# Tracing a minibinder's interface with a MerR-family regulator

The surface covered by the binder was largely helical and rich in nonpolar side chains, with a loop along one edge and polar residues scattered around it. It belongs to a MerR-family DNA-binding transcriptional regulator from Bacillales, and the binder was an 85-residue design with three helices.

Target sequence: MKIGELSRRTGASIRSLRYYEAQGLIAPLRESNGYREYSPMAEDQVRTIRFYLQLGLTTEQIAGFLNCVLSRPETFCTEVLPVYESKLADIEAQIAQLKRIRDNLVDRISSFRGESEQGEGVSTRDERSERYEF

Starting binder: NHHEEEEDEEMEEELKKFSRAQLEFLLKMKEWALNILEYNVSKTEQKIKNGEDTEENRKKLKMFKKNKKKAERQIKIVKKVLKEQ

Co-folded model of the target and the binder:
Amino acid sequence: MKIGELSRRTGASIRSLRYYEAQGLIAPLRESNGYREYSPMAEDQVRTIRFYLQLGLTTEQIAGFLNCVLSRPETFCTEVLPVYESKLADIEAQIAQLKRIRDNLVDRISSFRGESEQGEGVSTRDERSERYEF
Amino acid sequence: NHHEEEEDEEMEEELKKFSRAQLEFLLKMKEWALNILEYNVSKTEQKIKNGEDTEENRKKLKMFKKNKKKAERQIKIVKKVLKEQ
């Protein structure tokens, strides 16, 4: 496939694809007649590159992983494991924070509905709504 | 040669310990590396043929060809183990 189709299939910009090629992460099958043609394999490779970048790996770390794959024929390369674990911990922390925000918002909505039902005759003393933080 | 055959047999035995999913992932990674090596061999050969026959380019070509053969051999072994599962 040509670089334009690879871009459309993967969602990576043509500029990003050229950068990945320059970093030695993807390669065309050949450059006959000045045209770059990529195998169907390149689609999976680009998706994998983008996944690793989202996890916080650099293109240099991804290239190092490929080199490690050749050097250790009978084992998996585990150099990316600390990056996976760190990113998982970050994601879990974000989920926990979003759950706390959701729960606080639910409580605030309930408080407004409770205050609205009891709002008849409410004075400026409800300014102590600061207590809702407790 | 006998040394390479011993390494291949050791690799095959270790690979049999992996799940099918692990072997398929490993195969994809080795095929990725092979694709890059194939391109680098072709590109370096073209440079040498086009007048850039330098010691640096000859050294790079030798390295890429060595690693390409290594990747091809390893891919064959992974595919063999996958077939046997």

All structures here were predicted by computer, and all outcomes were calculated from their interfaces, with nothing measured. Each candidate was built from and compared with the working design, the best one so far. Mutations always refer to the binder.

## Leu26→Ile

Leu26, in the binder's second helix, rested against target Phe76. With isoleucine there, the ranking was essentially unchanged. The new side chain also met Phe76, suggesting that either nonpolar shape could serve. The starting binder remained the working design.

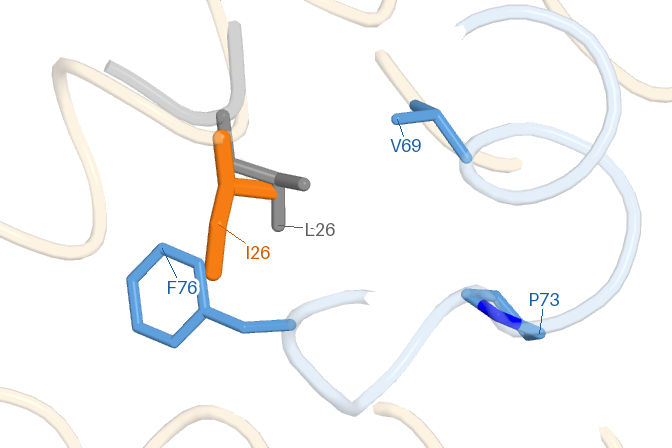
Leu26→Ile near target Val69, Pro73 and Phe76, with the old side chain gray, the new one orange and target residues blue. Throughout, dashed lines are the polar contacts of just the one model drawn; the description keeps to bonds found in a majority of the models.

## Met11→Leu

In the first helix, Met11 lay against target Pro73. Its replacement brought no predicted gain or loss and was not kept. Leucine reached both Pro73 and Glu74, but binder Phe18 lost its own contact with Glu74, so the changes may have offset each other.

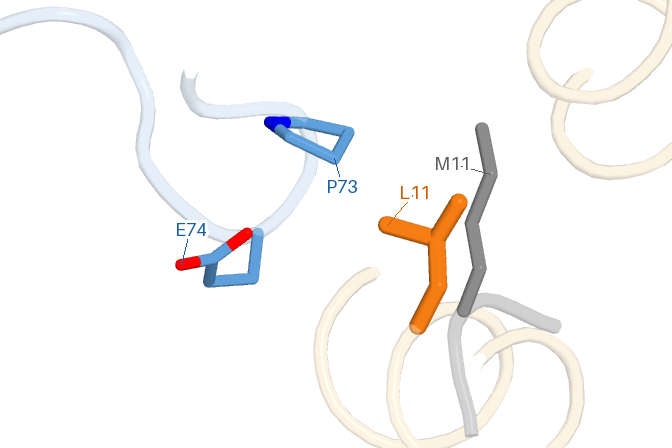
Met11→Leu beside target Pro73 and Glu74.

## Leu26→Ile/Glu31→Gln

Leu26 touched target Phe76, while binder Glu31, also in the second helix, touched target Met41. The pair left the modelled interface about level and was set aside. Isoleucine now met target Thr75, and glutamine only grazed Met41, hinting that this contact mattered little.

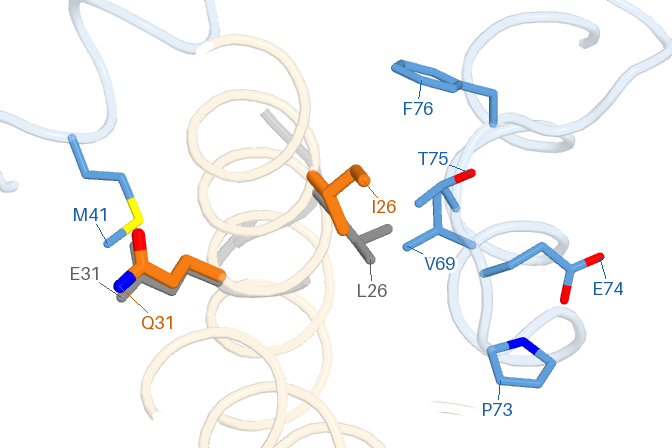
Leu26→Ile/Glu31→Gln with target Met41, Val69 and Pro73 through Phe76.

## Lys30→Leu

Lys30, in the second helix, lay against target Val69 and hydrogen-bonded to its backbone. This candidate ranked far higher and became the working design.

Leucine gave up the hydrogen bond but stayed against Val69. Binder Leu26 additionally reached target Val69 and Pro73, and binder Lys28 formed a salt bridge with target Asp44. Shielding a charge from water is costly, so an uncharged, nonpolar side chain probably suited this greasy patch better. Its shape may also have helped its neighbours settle.

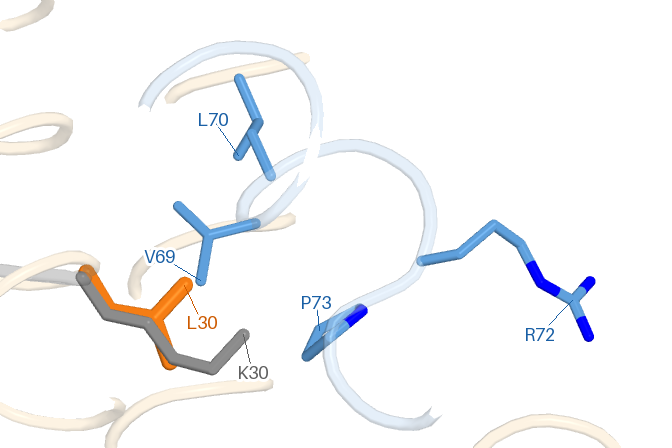
Lys30→Leu among target Val69, Leu70, Arg72 and Pro73.

## Asn35→Ser/Ile36→Gln

Further along the second helix, Asn35 touched target Met41 and hydrogen-bonded to Gln45, while Ile36 covered the target loop at Leu25, Ile26 and Ala27. The modelled interface deteriorated, and the pair was dropped.

Serine kept the bond to Gln45 but lost Met41. Glutamine met target Gly24 through Ile26 and bonded to the Leu25 backbone, while binder Lys28 lost its salt bridge. A polar amide may fit this nonpolar loop poorly, although neither mutation was tested alone.

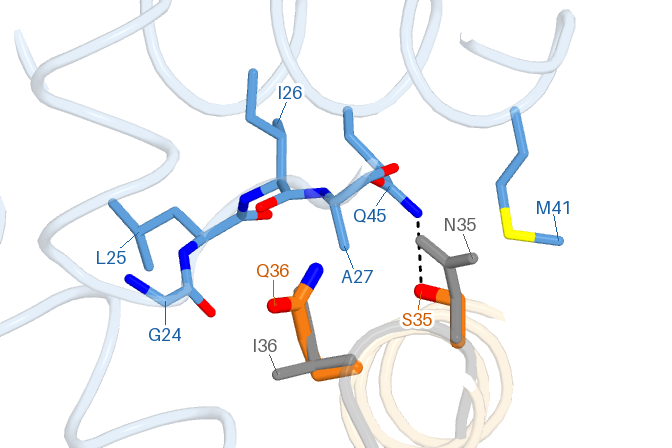
Asn35→Ser/Ile36→Gln beside target Gly24 through Ala27, Met41 and Gln45.

## Asn35→Leu

Here Asn35, with its contacts to target Met41 and Gln45, was replaced on its own. The candidate ranked about the same and was not adopted. Leucine traded the hydrogen bond for packing against Ala27 and Met41, while binder Ile36 lost part of its hold on the loop, plausibly an even exchange.

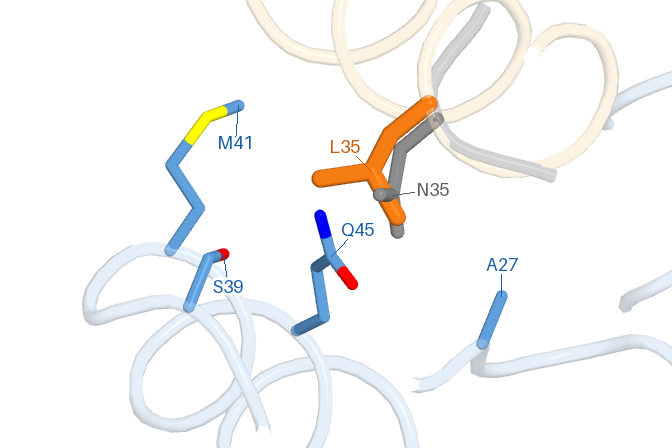
Asn35→Leu with target Ala27, Ser39, Met41 and Gln45.

## Asn67→Leu

Asn67 reached target Leu70 from the third helix. No appreciable predicted change followed, and asparagine stayed. Leucine touched the same residue, and the salt bridge from binder Lys28 disappeared. Extra nonpolar character apparently offered little here.

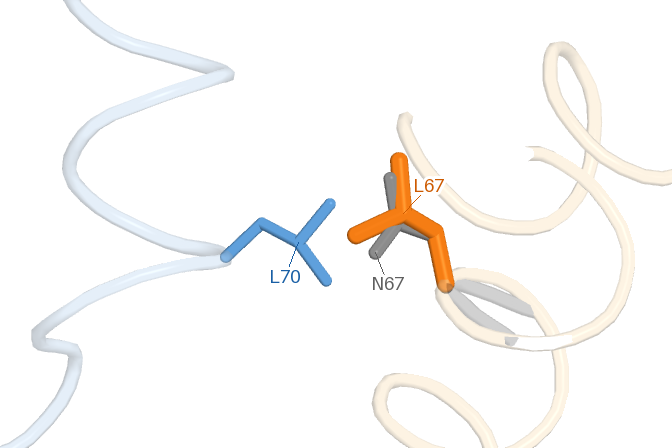
Asn67→Leu next to target Leu70.

## Asp8→Glu/Trp32→Met

Asp8, in the first helix, had no lasting contact with the target. Trp32, in the second, nestled among target Leu25, Gln45, Thr48, Ile49, Ile62 and Leu66 and hydrogen-bonded to the Leu25 backbone. The predicted loss was large, and both mutations were discarded.

Glu8 likewise made no steady contact. Methionine lost Thr48, Ile62 and the hydrogen bond, although binder Phe25 found new partners in target Tyr52, Leu57 and Val80. The likelier cause was removal of tryptophan, whose broad ring both fills space and donates a hydrogen bond, but the pairing leaves this unproven.

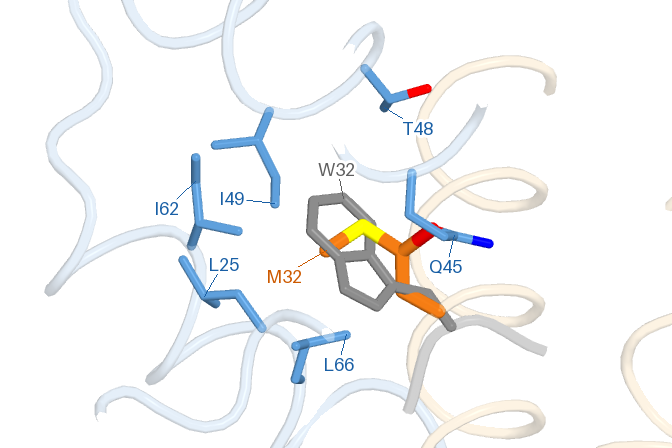
Trp32→Met among target Leu25, Gln45, Thr48, Ile49, Ile62 and Leu66.

## Met11→Leu/Leu26→Ile

Met11 still touched target Pro73, and Leu26 now lay against target Val69, Pro73 and Phe76. Together the mutations improved the modelled interface, and both joined Leu30 in the working design.

Leu11 met target Pro73 and Glu74, while binder Ile26 shifted to target Cys77. Each mutation had been neutral alone when position 30 held lysine. The gain might therefore depend on their combination or on Leu30, and neither can take sole credit.

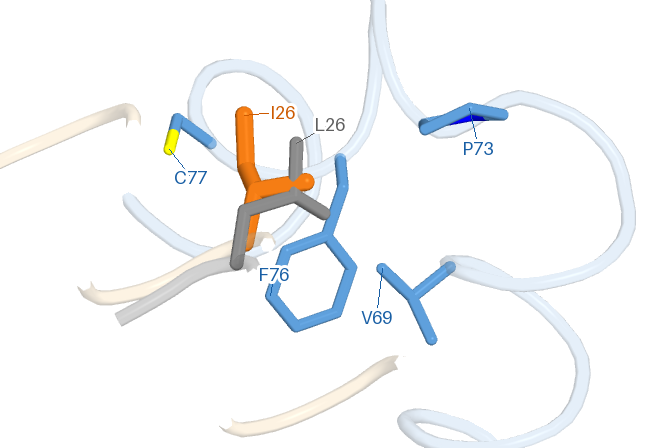
Leu26→Ile with target Val69, Pro73, Phe76 and Cys77.

## Asn35→Glu

By this point Asn35 only brushed target Ala27, Met41 and Gln45. Glutamate made no real difference to the ranking and was not retained. It hydrogen-bonded to target Ser39 and Gln45 and packed against Met41, but those bonds may only have repaid the cost of displacing water from its charge.

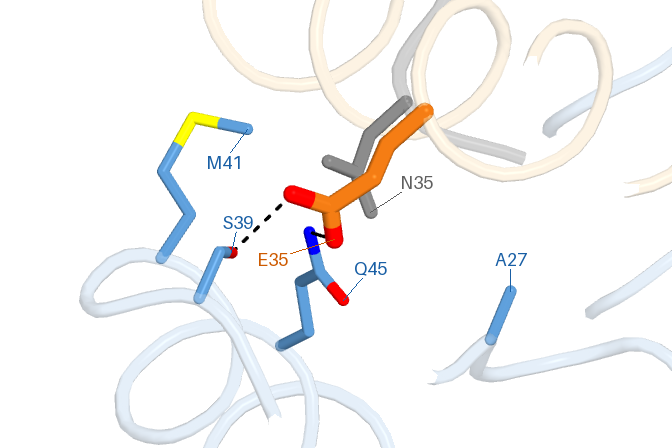
Asn35→Glu near target Ala27, Ser39, Met41 and Gln45.

## Ala71→Asp

Ala71, in the third helix, was at the edge of contact with target Leu70. The candidate ranked lower, so alanine stayed. Aspartate pressed against Leu70, as did binder Lys70. Closer contact probably failed to help because it placed a carboxylate against a hydrocarbon side chain, and aspartate also favors helices less than alanine does.

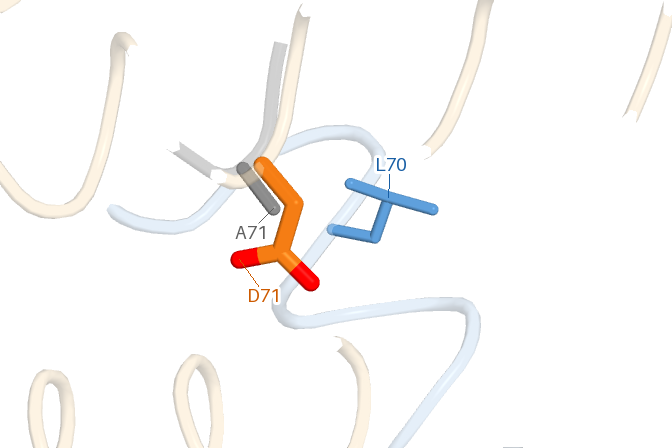
Ala71→Asp beside target Leu70.

## Met29→Leu/Ile36→Leu

From the second helix, Met29 contacted target Phe65, Val69 and Phe76, and Ile36 contacted target Leu25 and Ile26. The result was a predicted loss, and the working design stood.

Leu29 exchanged Phe65 for Leu66, Leu36 added target Gly24, and binder Ile26 lost target Cys77. Both positions remained nonpolar, so shape was the likely problem, though either mutation could have been responsible.

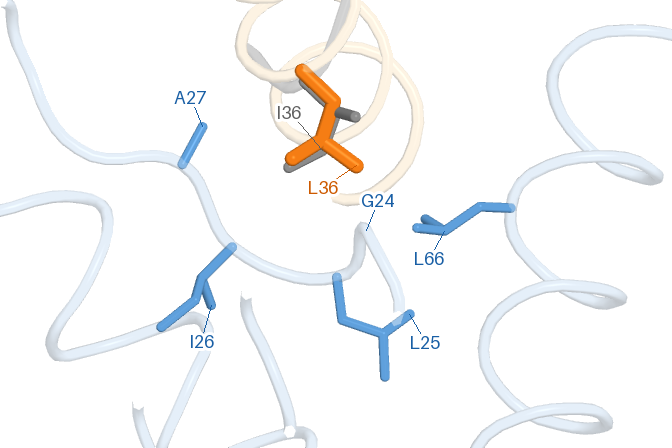
Ile36→Leu against target Gly24 through Ala27 and Leu66.

## Glu55→Pro

Glu55, in the third helix, made no sustained target contact. The modelled interface held steady, and the mutation was left behind. Proline was equally out of reach, which probably explains the result. It can disrupt helices, however, and an interface comparison says little about folding stability.

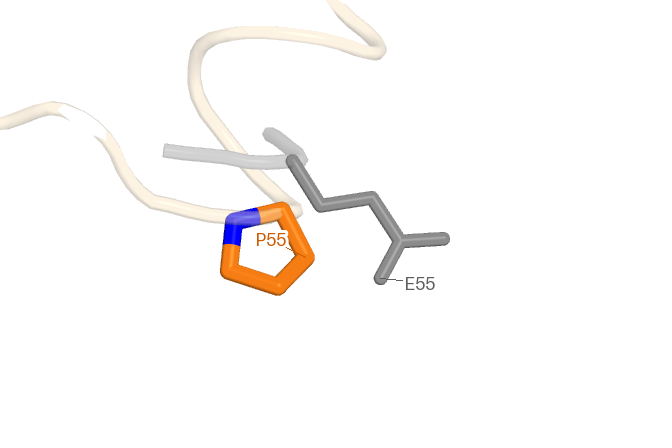
Glu55→Pro, with no target residue near enough to draw.

## Gln74→Tyr

Gln74, in the third helix, touched target Pro73 and hydrogen-bonded to the backbone of target Leu70. Tyrosine ranked about equally and was not taken forward. It kept Pro73 but lost the bond, and binder Lys70 lost its bond to the backbone of target Ser71. Ring packing against proline may have compensated.

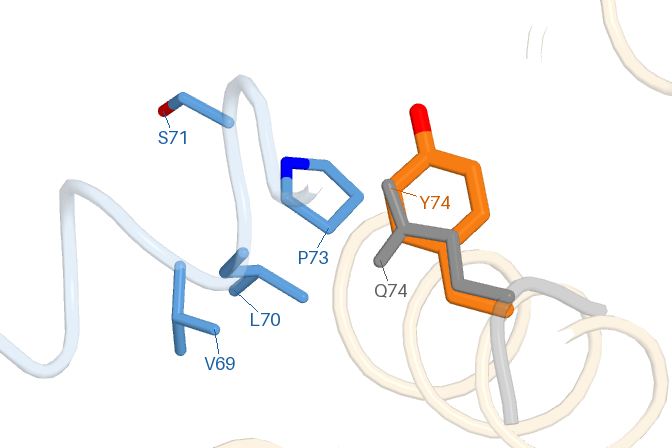
Gln74→Tyr with target Val69, Leu70, Ser71 and Pro73.

## Glu31→Arg

Binder Glu31 now made only glancing contact with target Met41. Reversing its charge produced neither predicted gain nor loss, and glutamate remained. Arginine lay against Met41, yet this result and the earlier glutamine suggested little charge preference here.

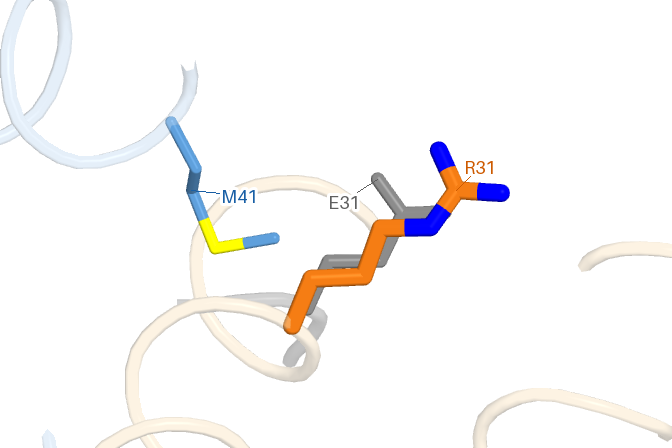
Glu31→Arg next to target Met41.

## Leu11→Tyr/Leu30→Val

Leu11 covered target Pro73 and Glu74, and Leu30 sat against target Val69. The modelled interface deteriorated sharply, and both leucines were retained.

Tyrosine kept only Pro73, while valine still touched Val69. In the third helix, Asn67 lost target Leu70, Lys70 lost its bond to target Ser71, and Gln74 lost target Pro73. A bulkier residue at 11, a shorter one at 30, or both may have unsettled that helix's approach.

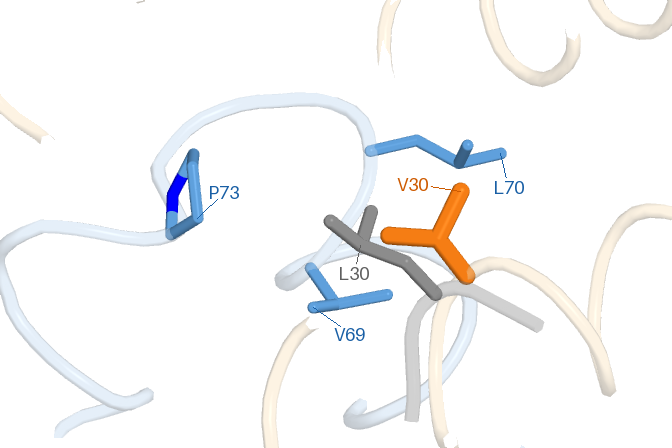
Leu30→Val near target Val69, Leu70 and Pro73.

## Leu37→Ile

Leu37, in the second helix, scarcely reached target Leu70. The ranking stayed level, so the working design did not change. Isoleucine packed against Leu70, as did binder Lys70, but the contacts do not explain why this brought no benefit.

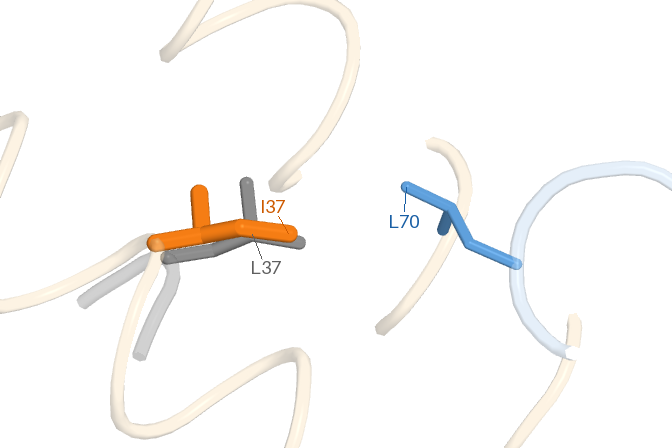
Leu37→Ile beside target Leu70.

## Leu30→Val/Asn67→Ala

Leu30 touched target Val69, and Asn67 touched target Leu70. With both shortened, the candidate ranked lower and was passed over.

Valine kept Val69, alanine nearly lost Leu70, and binder Gln74 came to rest against Leu70. Both candidates containing Val30 had ranked lower, suggesting that nonpolar character needed leucine's reach as well, although valine was never tested alone.

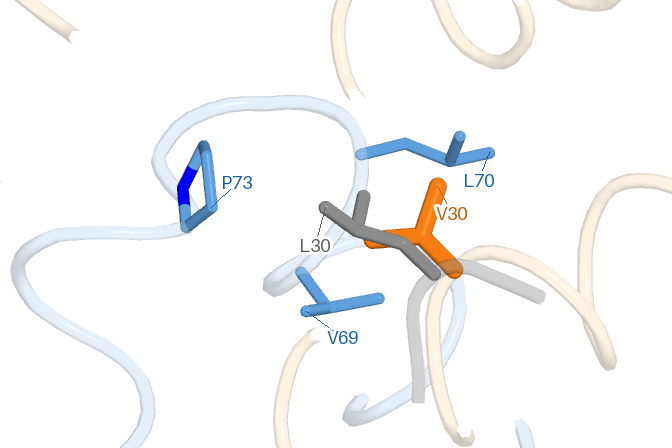
Leu30→Val with target Val69, Leu70 and Pro73.

## Trp32→Met/Ile36→Val

Trp32 packed among target Gln45, Thr48, Ile49 and Leu66 and bonded to the Leu25 backbone, while Ile36 covered target Leu25 and Ile26. This candidate ranked far lower and was not kept.

Methionine lost Thr48 and the hydrogen bond, and valine touched only target Ile26. Binder Phe25 and Met29 reached target Tyr52, evidently without making up the difference. A large predicted loss had again accompanied Met32, pointing toward the tryptophan, though the smaller valine may have contributed.

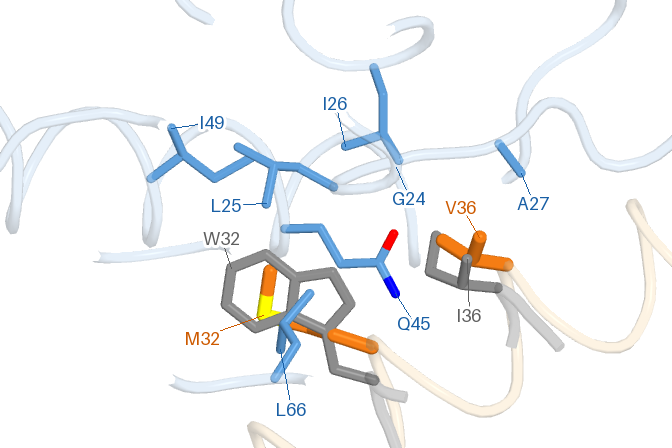
Trp32→Met/Ile36→Val among target Gly24 through Ala27, Gln45, Ile49 and Leu66.

## The final design

The best design carried Met11→Leu/Leu26→Ile/Lys30→Leu. It ranked far higher than the starting binder, and its interface was predicted with confidence.

Final binder: NHHEEEEDEELEEELKKFSRAQLEFILKMLEWALNILEYNVSKTEQKIKNGEDTEENRKKLKMFKKNKKKAERQIKIVKKVLKEQ

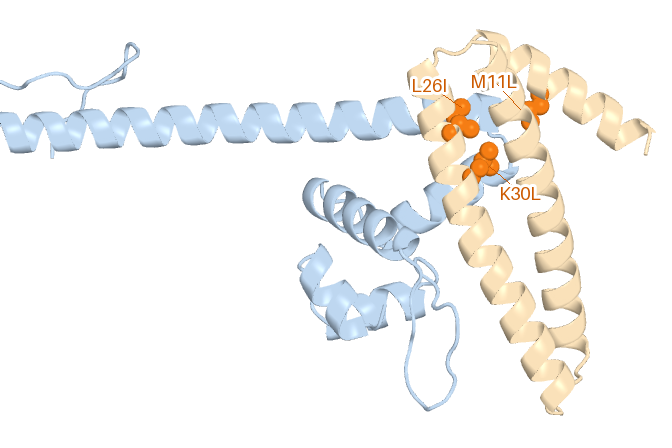
The whole final complex, with the target pale blue, the binder pale orange and side chains that differ from the start as orange spheres.

## What the predictions favor against this target

The predictions favor an interface carried by the binder's second helix. The clearest single-mutation evidence was for leucine over lysine at 30, against target Val69. Tryptophan at 32 appeared to anchor the interface by packing among target Gln45, Thr48, Ile49 and Leu66 and bonding to the Leu25 backbone.

Paired mutations gave more tentative support to flexible, nonpolar methionine at 29, against target Phe65, Val69 and Phe76, and to isoleucine at 36, on the target loop. With Leu30 present, binder Leu11 and Ile26 were favored together, meeting target Pro73, Glu74 and Cys77. Binder positions 31, 35, 37, 67 and 74 tolerated the single substitutions tried, without gain.

The models argue against lysine at 30 and aspartate at 71, both charges facing nonpolar target residues, and probably against shrinking Trp32 or Leu30. Added hydrogen bonds did not reliably help, and well-fitted nonpolar packing seemed to count for more.